Antibody variants against LctB

On protein LctB from Bacillus caldotenax, this antibody Fv covers a long loop, the helix ends on either side of it, and part of a second loop. The surface offers exposed backbone, small nonpolar patches and a charged run of lysine, aspartate and arginine.

The target sequence: MDYAFLGIVAAVLLGSITSLWTVRVQATHRLSLDSLWVLVQWYLTMLLGFAMIYMILQVNGHAVFTPSPNSASKDRLSLLEDSLYLSGMTLLSVGYGDVTPIGVGRWIAIAEALVGYIMPAVIVTRTVFDWDHR

The starting design: VH: QVQLVQSGAEVKKPGASVKVSCKASGYTFAGFYMHWVRQAPGQGLEWMGYIINGNDFAKYNEKFRGKATMTSDTSASTAYMELSSLRSDDTAVYYCARANYYYGGFDYWGQGTTVTVSS VL: DIVMTQSPSTLSASVGDRVTITCKASQDISDDLAWYQQKPGKAPKLLISDATSLQSGVPSRFSGSGSGTEFTLTISSLQPDDFATYFCQQLQYYPETFGQGTKLEIK

Co-folded model of the target and the binder:
Amino acid sequence: MDYAFLGIVAAVLLGSITSLWTVRVQATHRLSLDSLWVLVQWYLTMLLGFAMIYMILQVNGHAVFTPSPNSASKDRLSLLEDSLYLSGMTLLSVGYGDVTPIGVGRWIAIAEALVGYIMPAVIVTRTVFDWDHR
Amino acid sequence: QVQLVQSGAEVKKPGASVKVSCKASGYTFAGFYMHWVRQAPGQGLEWMGYIINGNDFAKYNEKFRGKATMTSDTSASTAYMELSSLRSDDTAVYYCARANYYYGGFDYWGQGTTVTVSS
Amino acid sequence: DIVMTQSPSTLSASVGDRVTITCKASQDISDDLAWYQQKPGKAPKLLISDATSLQSGVPSRFSGSGSGTEFTLTISSLQPDDFATYFCQQLQYYPETFGQGTKLEIK
Repeated sequence: MDYAFLGIVAAVLLGSITSLWTVRVQATHRLSLDSLWVLVQWYLTMLLGFAMIYMILQVNGHAVFTPSPNSASKDRLSLLEDSLYLSGMTLLSVGYGDVTPIGVGRWIAIAEALVGYIMPAVIVTRTVFDWDHR
Repeated sequence: QVQLVQSGAEVKKPGASVKVSCKASGYTFAGFYMHWVRQAPGQGLEWMGYIINGNDFAKYNEKFRGKATMTSDTSASTAYMELSSLRSDDTAVYYCARANYYYGGFDYWGQGTTVTVSS
Repeated sequence: DIVMTQSPSTLSASVGDRVTITCKASQDISDDLAWYQQKPGKAPKLLISDATSLQSGVPSRFSGSGSGTEFTLTISSLQPDDFATYFCQQLQYYPETFGQGTKLEIK
């Protein structure tokens, strides 16, 4: 099992979360395109990072999600698509239920959902506080 | 050491059912795949499907859908396969097996359980 | 379903010979192929994963090659312990399928 690679992905995710907390955003009367671009990149990083975690565990024999019930193929692209789908739906707190987390994957999905739910609120809160303390 | 120990040989009459067990040791049972493979006398190997141990999810080869039912018991670290409505052409050796990863070959096999269906 | 066709069905050889067993897939399976050795009355033993990766504890005289649709298992210098039946397996598509087997006999 390749736990070293899993550890690197987890560290990148943790670093991305903490960097959002420490990034200084200059107070302005409007959102800049740079701030929006950073947010988009952050969301994409979280989606891809969690998808990689699901896929790495699934490939290495730890079943962390149920595959699409109608899949006729187990090829690597289909597995990547299911992992990305689970990650995206979980991060956006949608959860259609056709690809579902199981076992340890449920706890990983809870952590991802929490991150996806909290970060917009953090950004709004920091923007309001920065505005008020000009 | 990973070990898969299967239940003993069974002789059944047509129409009966049989439940084959596969007890795992030497690794974490829950959340891992358990595959089932059969080998009819003098014939090659046929993949029957897998179960995710500790979960109700199972993927069946369509040839065996309705014939085979895979279950597991995490408290006993044991996977089960039940064959219903046995016919003479169900006579075979049934193996459980573990893959080292999702696309990898089966690195550990049970010793096999011979099921003989005769009147 | 992917049909895996092995050739030859039976191979007679002497100790020390170099032998080659071929496995053909009915469609591209990349390198998702495994090779097994089975002796009478025993479960198959995994020799090679991913078409070329030798399993731990398997002698280095065994080697695998190929990708896509054609794969080979080669035994560079046959030993008495190597007389058995050999199977290939594709693992890219459901249902996973095995070749019909190649019986390696002593000449």

All structures and binding outcomes here are computed rather than measured. Binder residues carry H: or L: for the heavy or light chain, target residues have no prefix, and numbering is sequential along each chain. Each variant is made from the reference, the best design so far, and compared with it.

Variant 1 changes Y to G at position H:101, Q to L at L:92 and Y to L at L:94. The old residues touch V59, the K74–D75 pair and K74, respectively. Would it bind more weakly than the reference, or more strongly?

Prediction: Probably neither; roughly equal. H:G101 makes a backbone hydrogen bond with G61 and both leucines pack against the long loop, perhaps offsetting the lost rings.

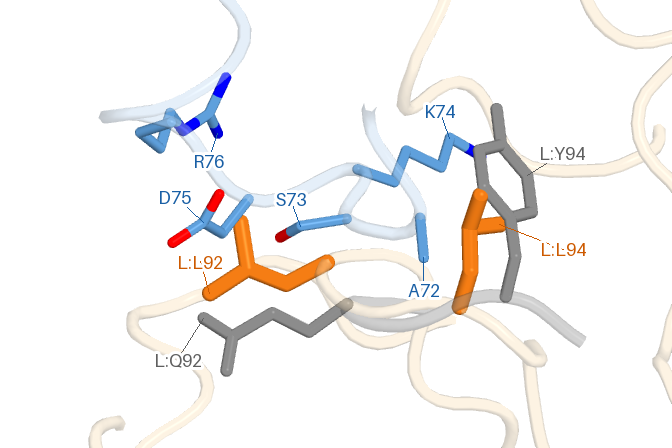
Q to L at L:92 and Y to L at L:94 beside A72 through R76, with old side chains gray, new ones orange and target residues blue. Each close-up shows one of several predicted models, with close polar atoms joined by dashes; some don't hold up in repeat predictions, and the text doesn't count them.

Variant 2 changes G to V at H:31, Y to D at H:102 and D to E at L:32. H:G31 bonds to the A63 backbone, H:Y102 lies against V59, K74 and L79, and L:D32 pairs with R76. Rate these substitutions: do they help, hurt or stay neutral?

Prediction: They hurt. No reliable pose emerges. Putting a charge where a ring covered nonpolar surface is a plausible cause, though it is not tested alone.

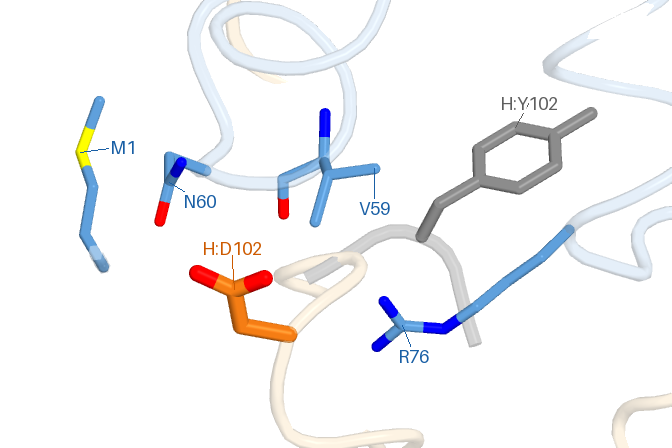
Y to D at H:102 with V59, N60 and R76, the old binder overlaid on the new pose.

Variant 3 changes F to R at H:32, D to T at L:31 and Y to L at L:94. H:F32 rests on G61 and H62, L:Y94 rests on K74, and L:D31 has no stable contact. If built, would it beat the reference?

Prediction: Probably not; they'd be even. H:R32 and L:L94 preserve the packing and add hydrogen bonds to the G61 and A72 backbones, without evident benefit.

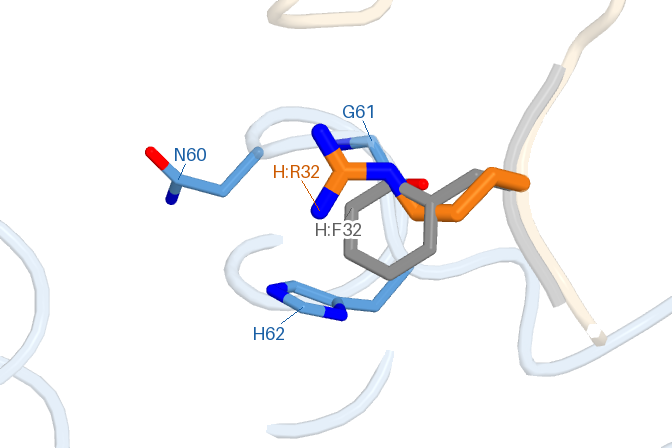
F to R at H:32 beside N60, G61 and H62.

Variant 4 changes G to N at H:31, Y to G at H:101 and S to E at L:30. H:G31 bonds to A63, H:Y101 touches V59, and L:S30 has no regular partner. May I ask whether this loosens the binder's hold?

Prediction: No, the hold becomes firmer, and this is the new reference. H:N31 keeps the backbone bond and reaches I102, H:G101 bonds to the G61 backbone, and L:E30 forms a salt bridge with R76. Added packing and charge pairing may both contribute.

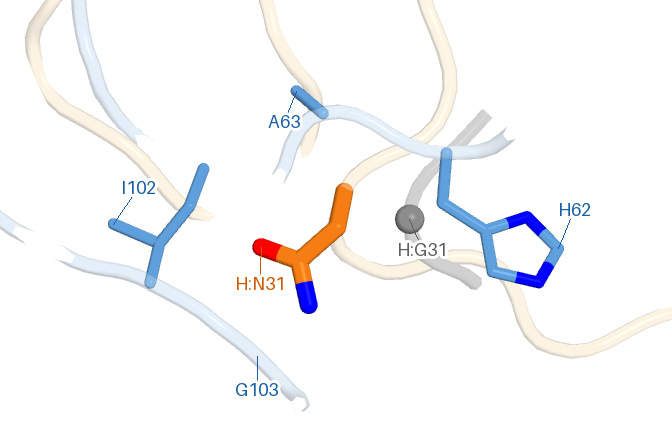
G to N at H:31 beside A63 and I102.

Variant 5 changes K to W at H:59, G to Y at H:101 and E to Q at L:96. The old residues bond to the S71 backbone, the G61 backbone and the charge of K74, respectively. Would binding be weaker or stronger?

Prediction: Much weaker, most likely. The pose is uncertain, but removing the lysine's hydrogen bond donor and neutralizing the partner of K74 could both be costly.

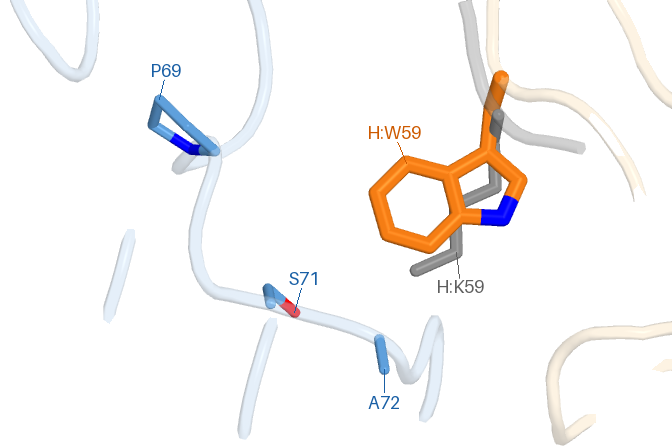
K to W at H:59 with P69, S71 and A72.

Variant 6 changes F to Q at H:32, N to H at H:100 and D to W at L:32. H:F32 touches H62, H:N100 grazes G61, and L:D32 pairs with R76. Helpful, harmful or neutral?

Prediction: Neutral. Both L:30 and L:32 lose their salt bridges, but L:W32 lies against R76. An aromatic face suits arginine and may compensate.

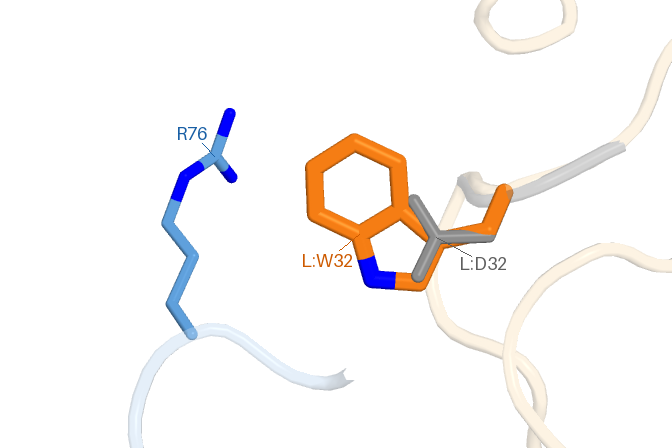
D to W at L:32 with R76, the old binder overlaid on the new pose.

Variant 7 changes N to E at H:100, Q to L at L:92 and E to L at L:96. H:N100 grazes G61, L:Q92 skims K74 through R76, and L:E96 forms a salt bridge with K74. Would it outdo the reference if built?

Prediction: Probably not; it would fall short. L:L92 gains packing against D75, but L:L96 hardly reaches K74. The lost charge pair is the likeliest explanation.

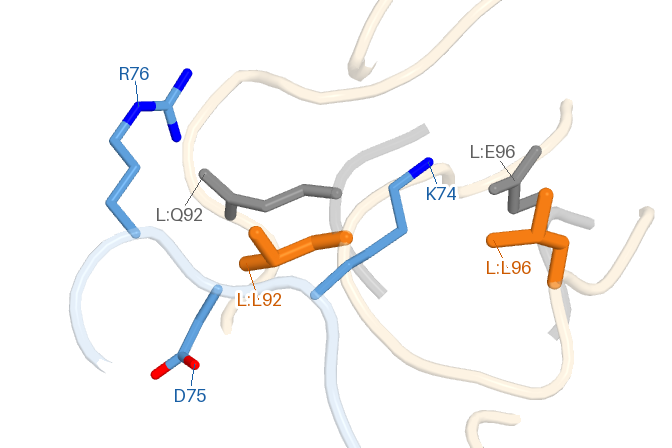
Q to L at L:92 and E to L at L:96 beside K74, D75 and R76.

Variant 8 changes F to K at H:57, K to M at H:59 and L to E at L:91. H:F57 covers T66 and P67, H:K59 bonds to S71, and the L:L91 backbone bonds to K74. Does this reduce the hold?

Prediction: Yes, greatly. No dependable pose is available. Lysine lacks a flat face for proline, and methionine cannot donate the bond to S71, so either loss may matter.

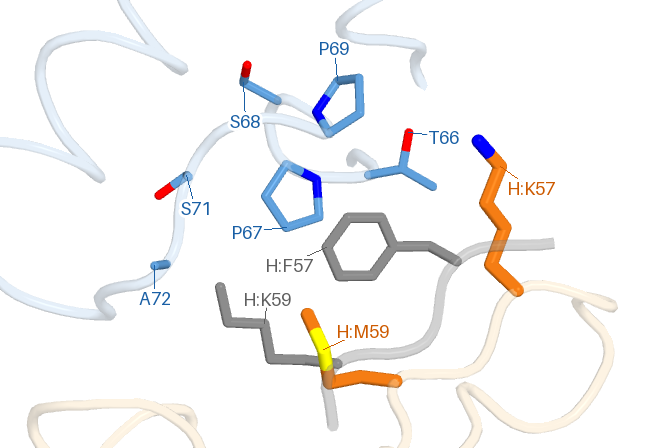
F to K at H:57 and K to M at H:59 with T66, P67 and S71.

Variant 9 changes F to Q at H:32, F to Y at H:57 and L to N at L:91. The old residues meet H62, the T66–P67 patch and K74, respectively. Would it bind more weakly or more strongly?

Prediction: Probably neither. H:Y57 covers the same patch, suggesting that either ring serves. H:Q32 bonds to the G61 backbone, while L:N91 only brushes K74.

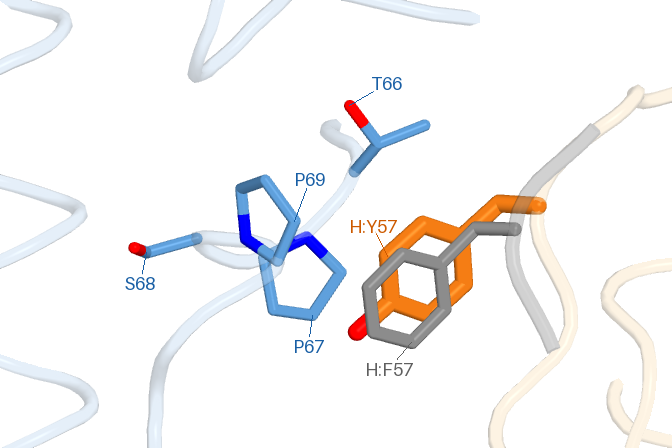
F to Y at H:57 beside T66 through P69.

Variant 10 changes N to Q at H:31, L to Y at L:91 and Q to E at L:92. H:N31 contacts A63 and I102, L:L91 bonds to K74, and L:Q92 skims K74 through R76. Does the set help, hurt or stay neutral?

Prediction: Neutral. The bonds at H:31 and L:91 survive, presumably because they use the binder's backbone. L:E92 adds a salt bridge to R76, and the contacts do not explain why no gain follows.

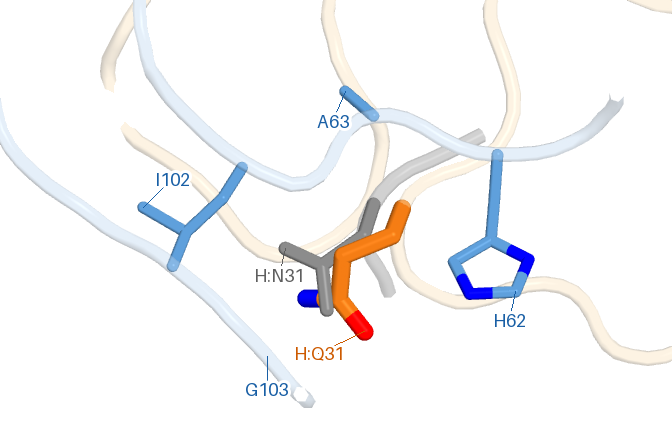
N to Q at H:31 beside H62, A63, I102 and G103.

Variant 11 changes F to R at H:32, Y to F at H:33 and Q to L at L:92. H:F32 touches H62, H:Y33 bonds to Q58 and rests on A63, and L:Q92 skims the charged run. Once built, would it beat the reference?

Prediction: Most likely, yes, and it becomes the reference. H:R32 bonds to the G61 backbone, H:F33 gives up Q58 but covers G61 and A63, and L:L92 meets D75 through packing and a backbone bond. A closer fit along the loop may outweigh the lost hydroxyl.

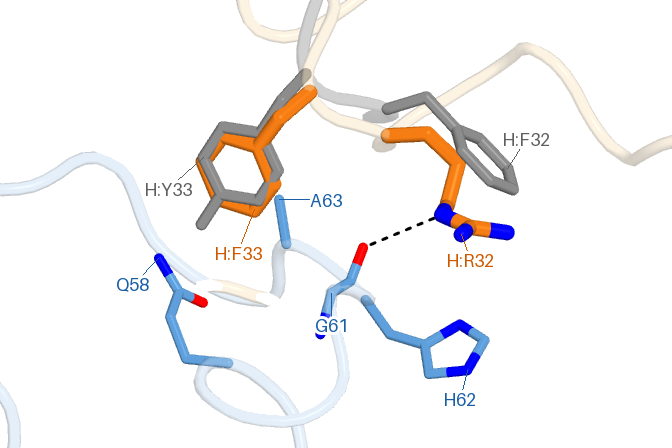
Y to F at H:33 and F to R at H:32 beside Q58, G61, H62 and A63.

Variant 12 changes L to R at L:92, Y to Q at L:94 and E to D at L:96. L:L92 contacts D75, L:Y94 covers S73 and K74, and L:E96 pairs with K74. If I may ask, is the hold reduced?

Prediction: Yes, it is. L:R92 pairs with D75 and L:D96 still pairs with K74, but the L:E30 bridge to R76 and the H:Y102 bond to K74 disappear. The new arrangement may disturb its neighbors.

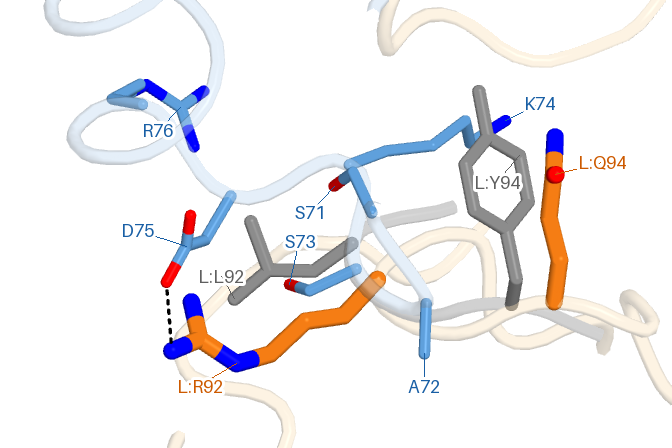
L to R at L:92 and Y to Q at L:94 beside S71 through R76.

Variant 13 changes N to G at H:31, N to S at H:55 and Y to L at L:94. The old residues contact A63, I102 and the S73–K74 pair, respectively. Would binding weaken or strengthen?

Prediction: Probably neither; roughly equal. Glycine keeps the backbone bond and leucine keeps the packing. H:S55 loses I102, apparently a dispensable contact.

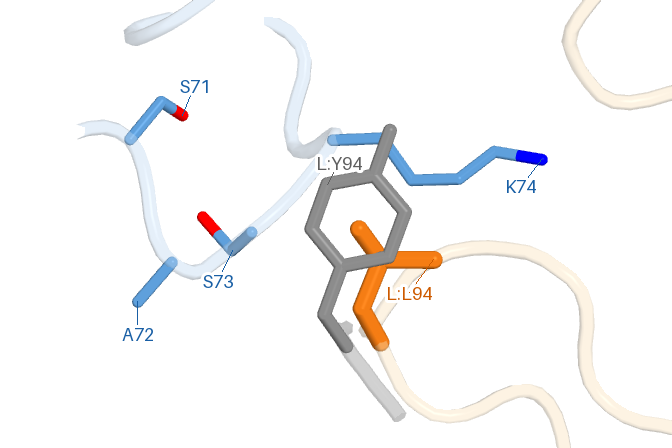
Y to L at L:94 beside S71 through K74.

Variant 14 changes N to G at H:31, E to Y at L:30 and S to T at L:53. H:N31 bonds to A63, L:E30 pairs with R76, and L:S53 has no lasting contact. How does it rate: helpful, harmful or neutral?

Prediction: Neutral. The A63 bond persists, while L:Y30 lets go of R76. New contacts from H:K59 to P69 and from L:Y94 to A72 may make up the difference.

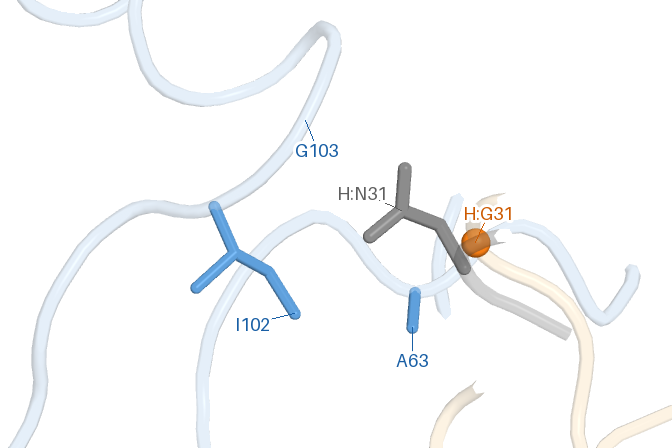
N to G at H:31 beside A63, I102 and G103.

Variant 15 changes N to L at H:53, N to S at H:55 and F to Y at H:57. H:N53 has no consistent partner, H:N55 touches I102, and H:F57 covers T66 and P67. Would it surpass the reference if made?

Prediction: Probably not; they'd be even. Neither H:L53 nor H:S55 engages the target steadily, but tyrosine preserves the ring packing, which probably matters more.

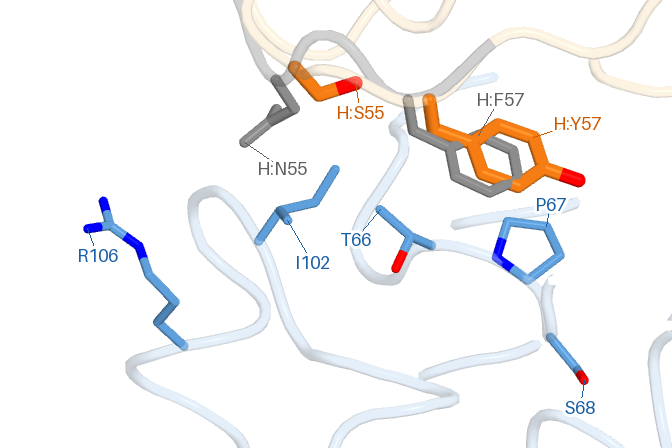
F to Y at H:57 and N to S at H:55 with T66, P67 and I102.

Variant 16 changes L to W at L:91, L to D at L:92 and Y to D at L:94. The old residues contact K74, D75 and the S73–K74 pair, respectively. Does this loosen the hold?

Prediction: Yes, the hold is reduced. L:D94 gains a salt bridge with K74, but L:W91 loses the backbone bond, and both L:D92 and L:E30 sit near D75. Repulsion between these acids plausibly contributes.

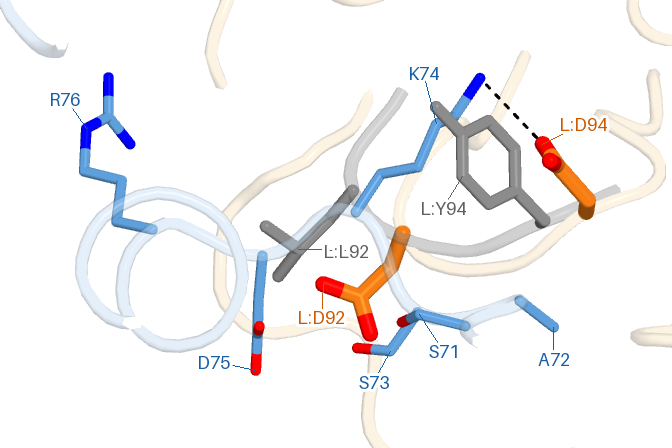
L to D at L:92 and Y to D at L:94 beside S71 through R76.

Variant 17 changes R to Q at H:32, F to K at H:57 and L to Y at L:92. H:R32 contacts G61 and H62, H:F57 covers T66 and P67, and L:L92 meets D75. Would it bind more weakly or more strongly?

Prediction: Far more weakly, most likely. L:Y92 keeps the D75 contacts, but H:Q32 only grazes its partners and H:K57 loses P67. Glutamine at H:32 is tolerated in earlier variants, so suspicion falls on the missing ring.

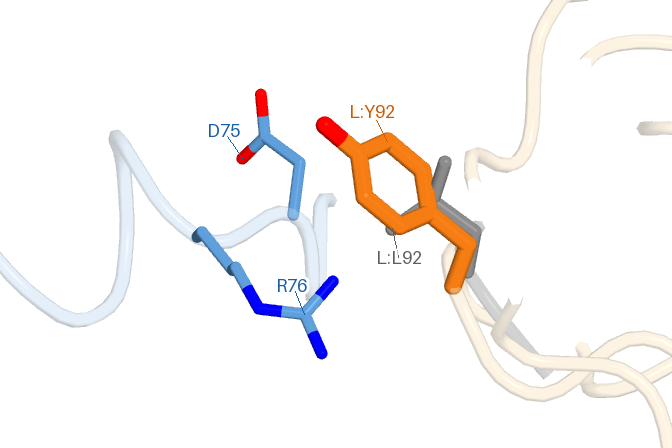
L to Y at L:92 beside D75 and R76.

Variant 18 changes F to D at H:57, K to M at H:59 and G to V at H:101. H:F57 covers T66 and P67, H:K59 bonds to S71, and H:G101 lightly touches V59 through G61. Rate the set: helps, hurts or neutral?

Prediction: Hurts, severely. The binder cannot be placed reliably. As in variant 8, losing both the ring and the lysine may be responsible, and valine's share is unknown.

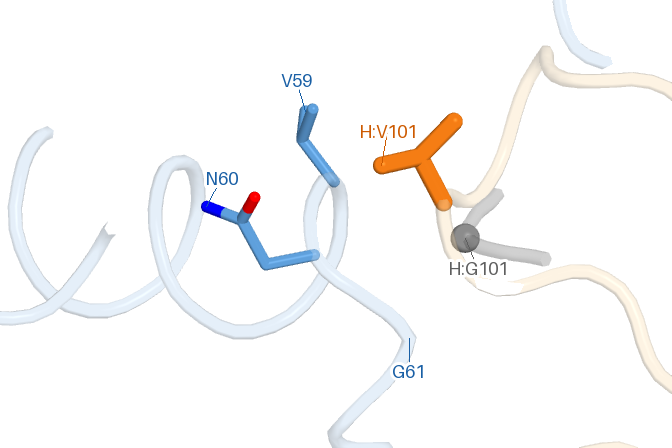
G to V at H:101 with V59, N60 and G61.

Variant 19 changes N to T at H:55, G to N at H:104 and Y to L at L:94. H:N55 touches I102, H:G104 has no stable contact, and L:Y94 covers S73 and K74. Assuming it were built, would it beat the reference?

Prediction: Most likely, yes, and its substitutions are kept. H:T55 just brushes I102, H:N104 finds no regular target partner, and L:L94 rests on K74. These contacts do not explain the gain.

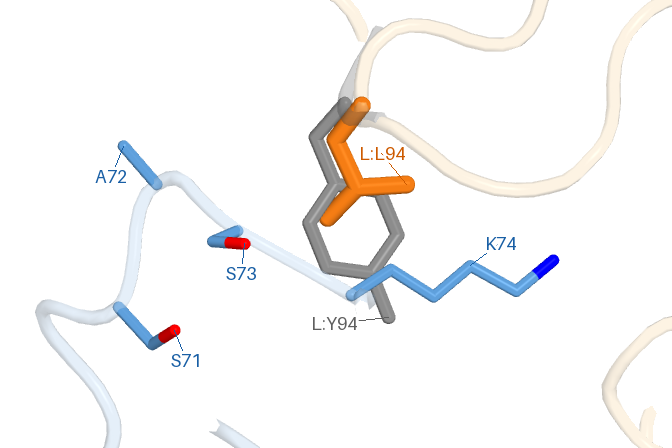
Y to L at L:94 beside S71 through K74.

Variant 19, which also carries the substitutions of variants 4 and 11, is the best overall. It is predicted to bind far better than the start, with moderate confidence in its modelled interface.

Its sequence: VH: QVQLVQSGAEVKKPGASVKVSCKASGYTFANRFMHWVRQAPGQGLEWMGYIINGTDFAKYNEKFRGKATMTSDTSASTAYMELSSLRSDDTAVYYCARANGYYNGFDYWGQGTTVTVSS VL: DIVMTQSPSTLSASVGDRVTITCKASQDIEDDLAWYQQKPGKAPKLLISDATSLQSGVPSRFSGSGSGTEFTLTISSLQPDDFATYFCQQLLYLPETFGQGTKLEIK

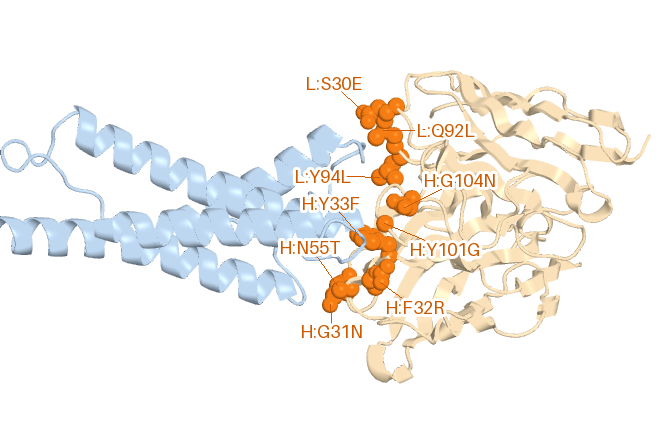
The final complex, with the target pale blue, the binder pale orange and side chains that differ from the start as orange spheres.

What does LctB want from a binder? Because substitutions come in groups, each position's role is an inference. The predictions most clearly favor an aromatic ring at H:57 over T66 and P67, lysine at H:59 for the backbone around S71, and glutamate at L:96 opposite K74. Tyrosines at H:102 and H:103 span V59, K74, R76 and L79, although H:103 is never varied.

Around this core, the favored design has arginine at H:32 and phenylalanine at H:33 along G61 through A63, glycine at H:101, and leucines at L:92 and L:94 against D75 and K74. Acids at L:30 and L:32 suit R76, but each appears replaceable. H:31 and L:91 bond through their backbones and accept several side chains.

The predictions disfavor a charge in place of the ring at H:57 or H:102, a nonpolar residue at H:59, an uncharged one at L:96, and acids crowded near D75. They favor preserving the existing packing and backbone bonds over adding salt bridges at their expense.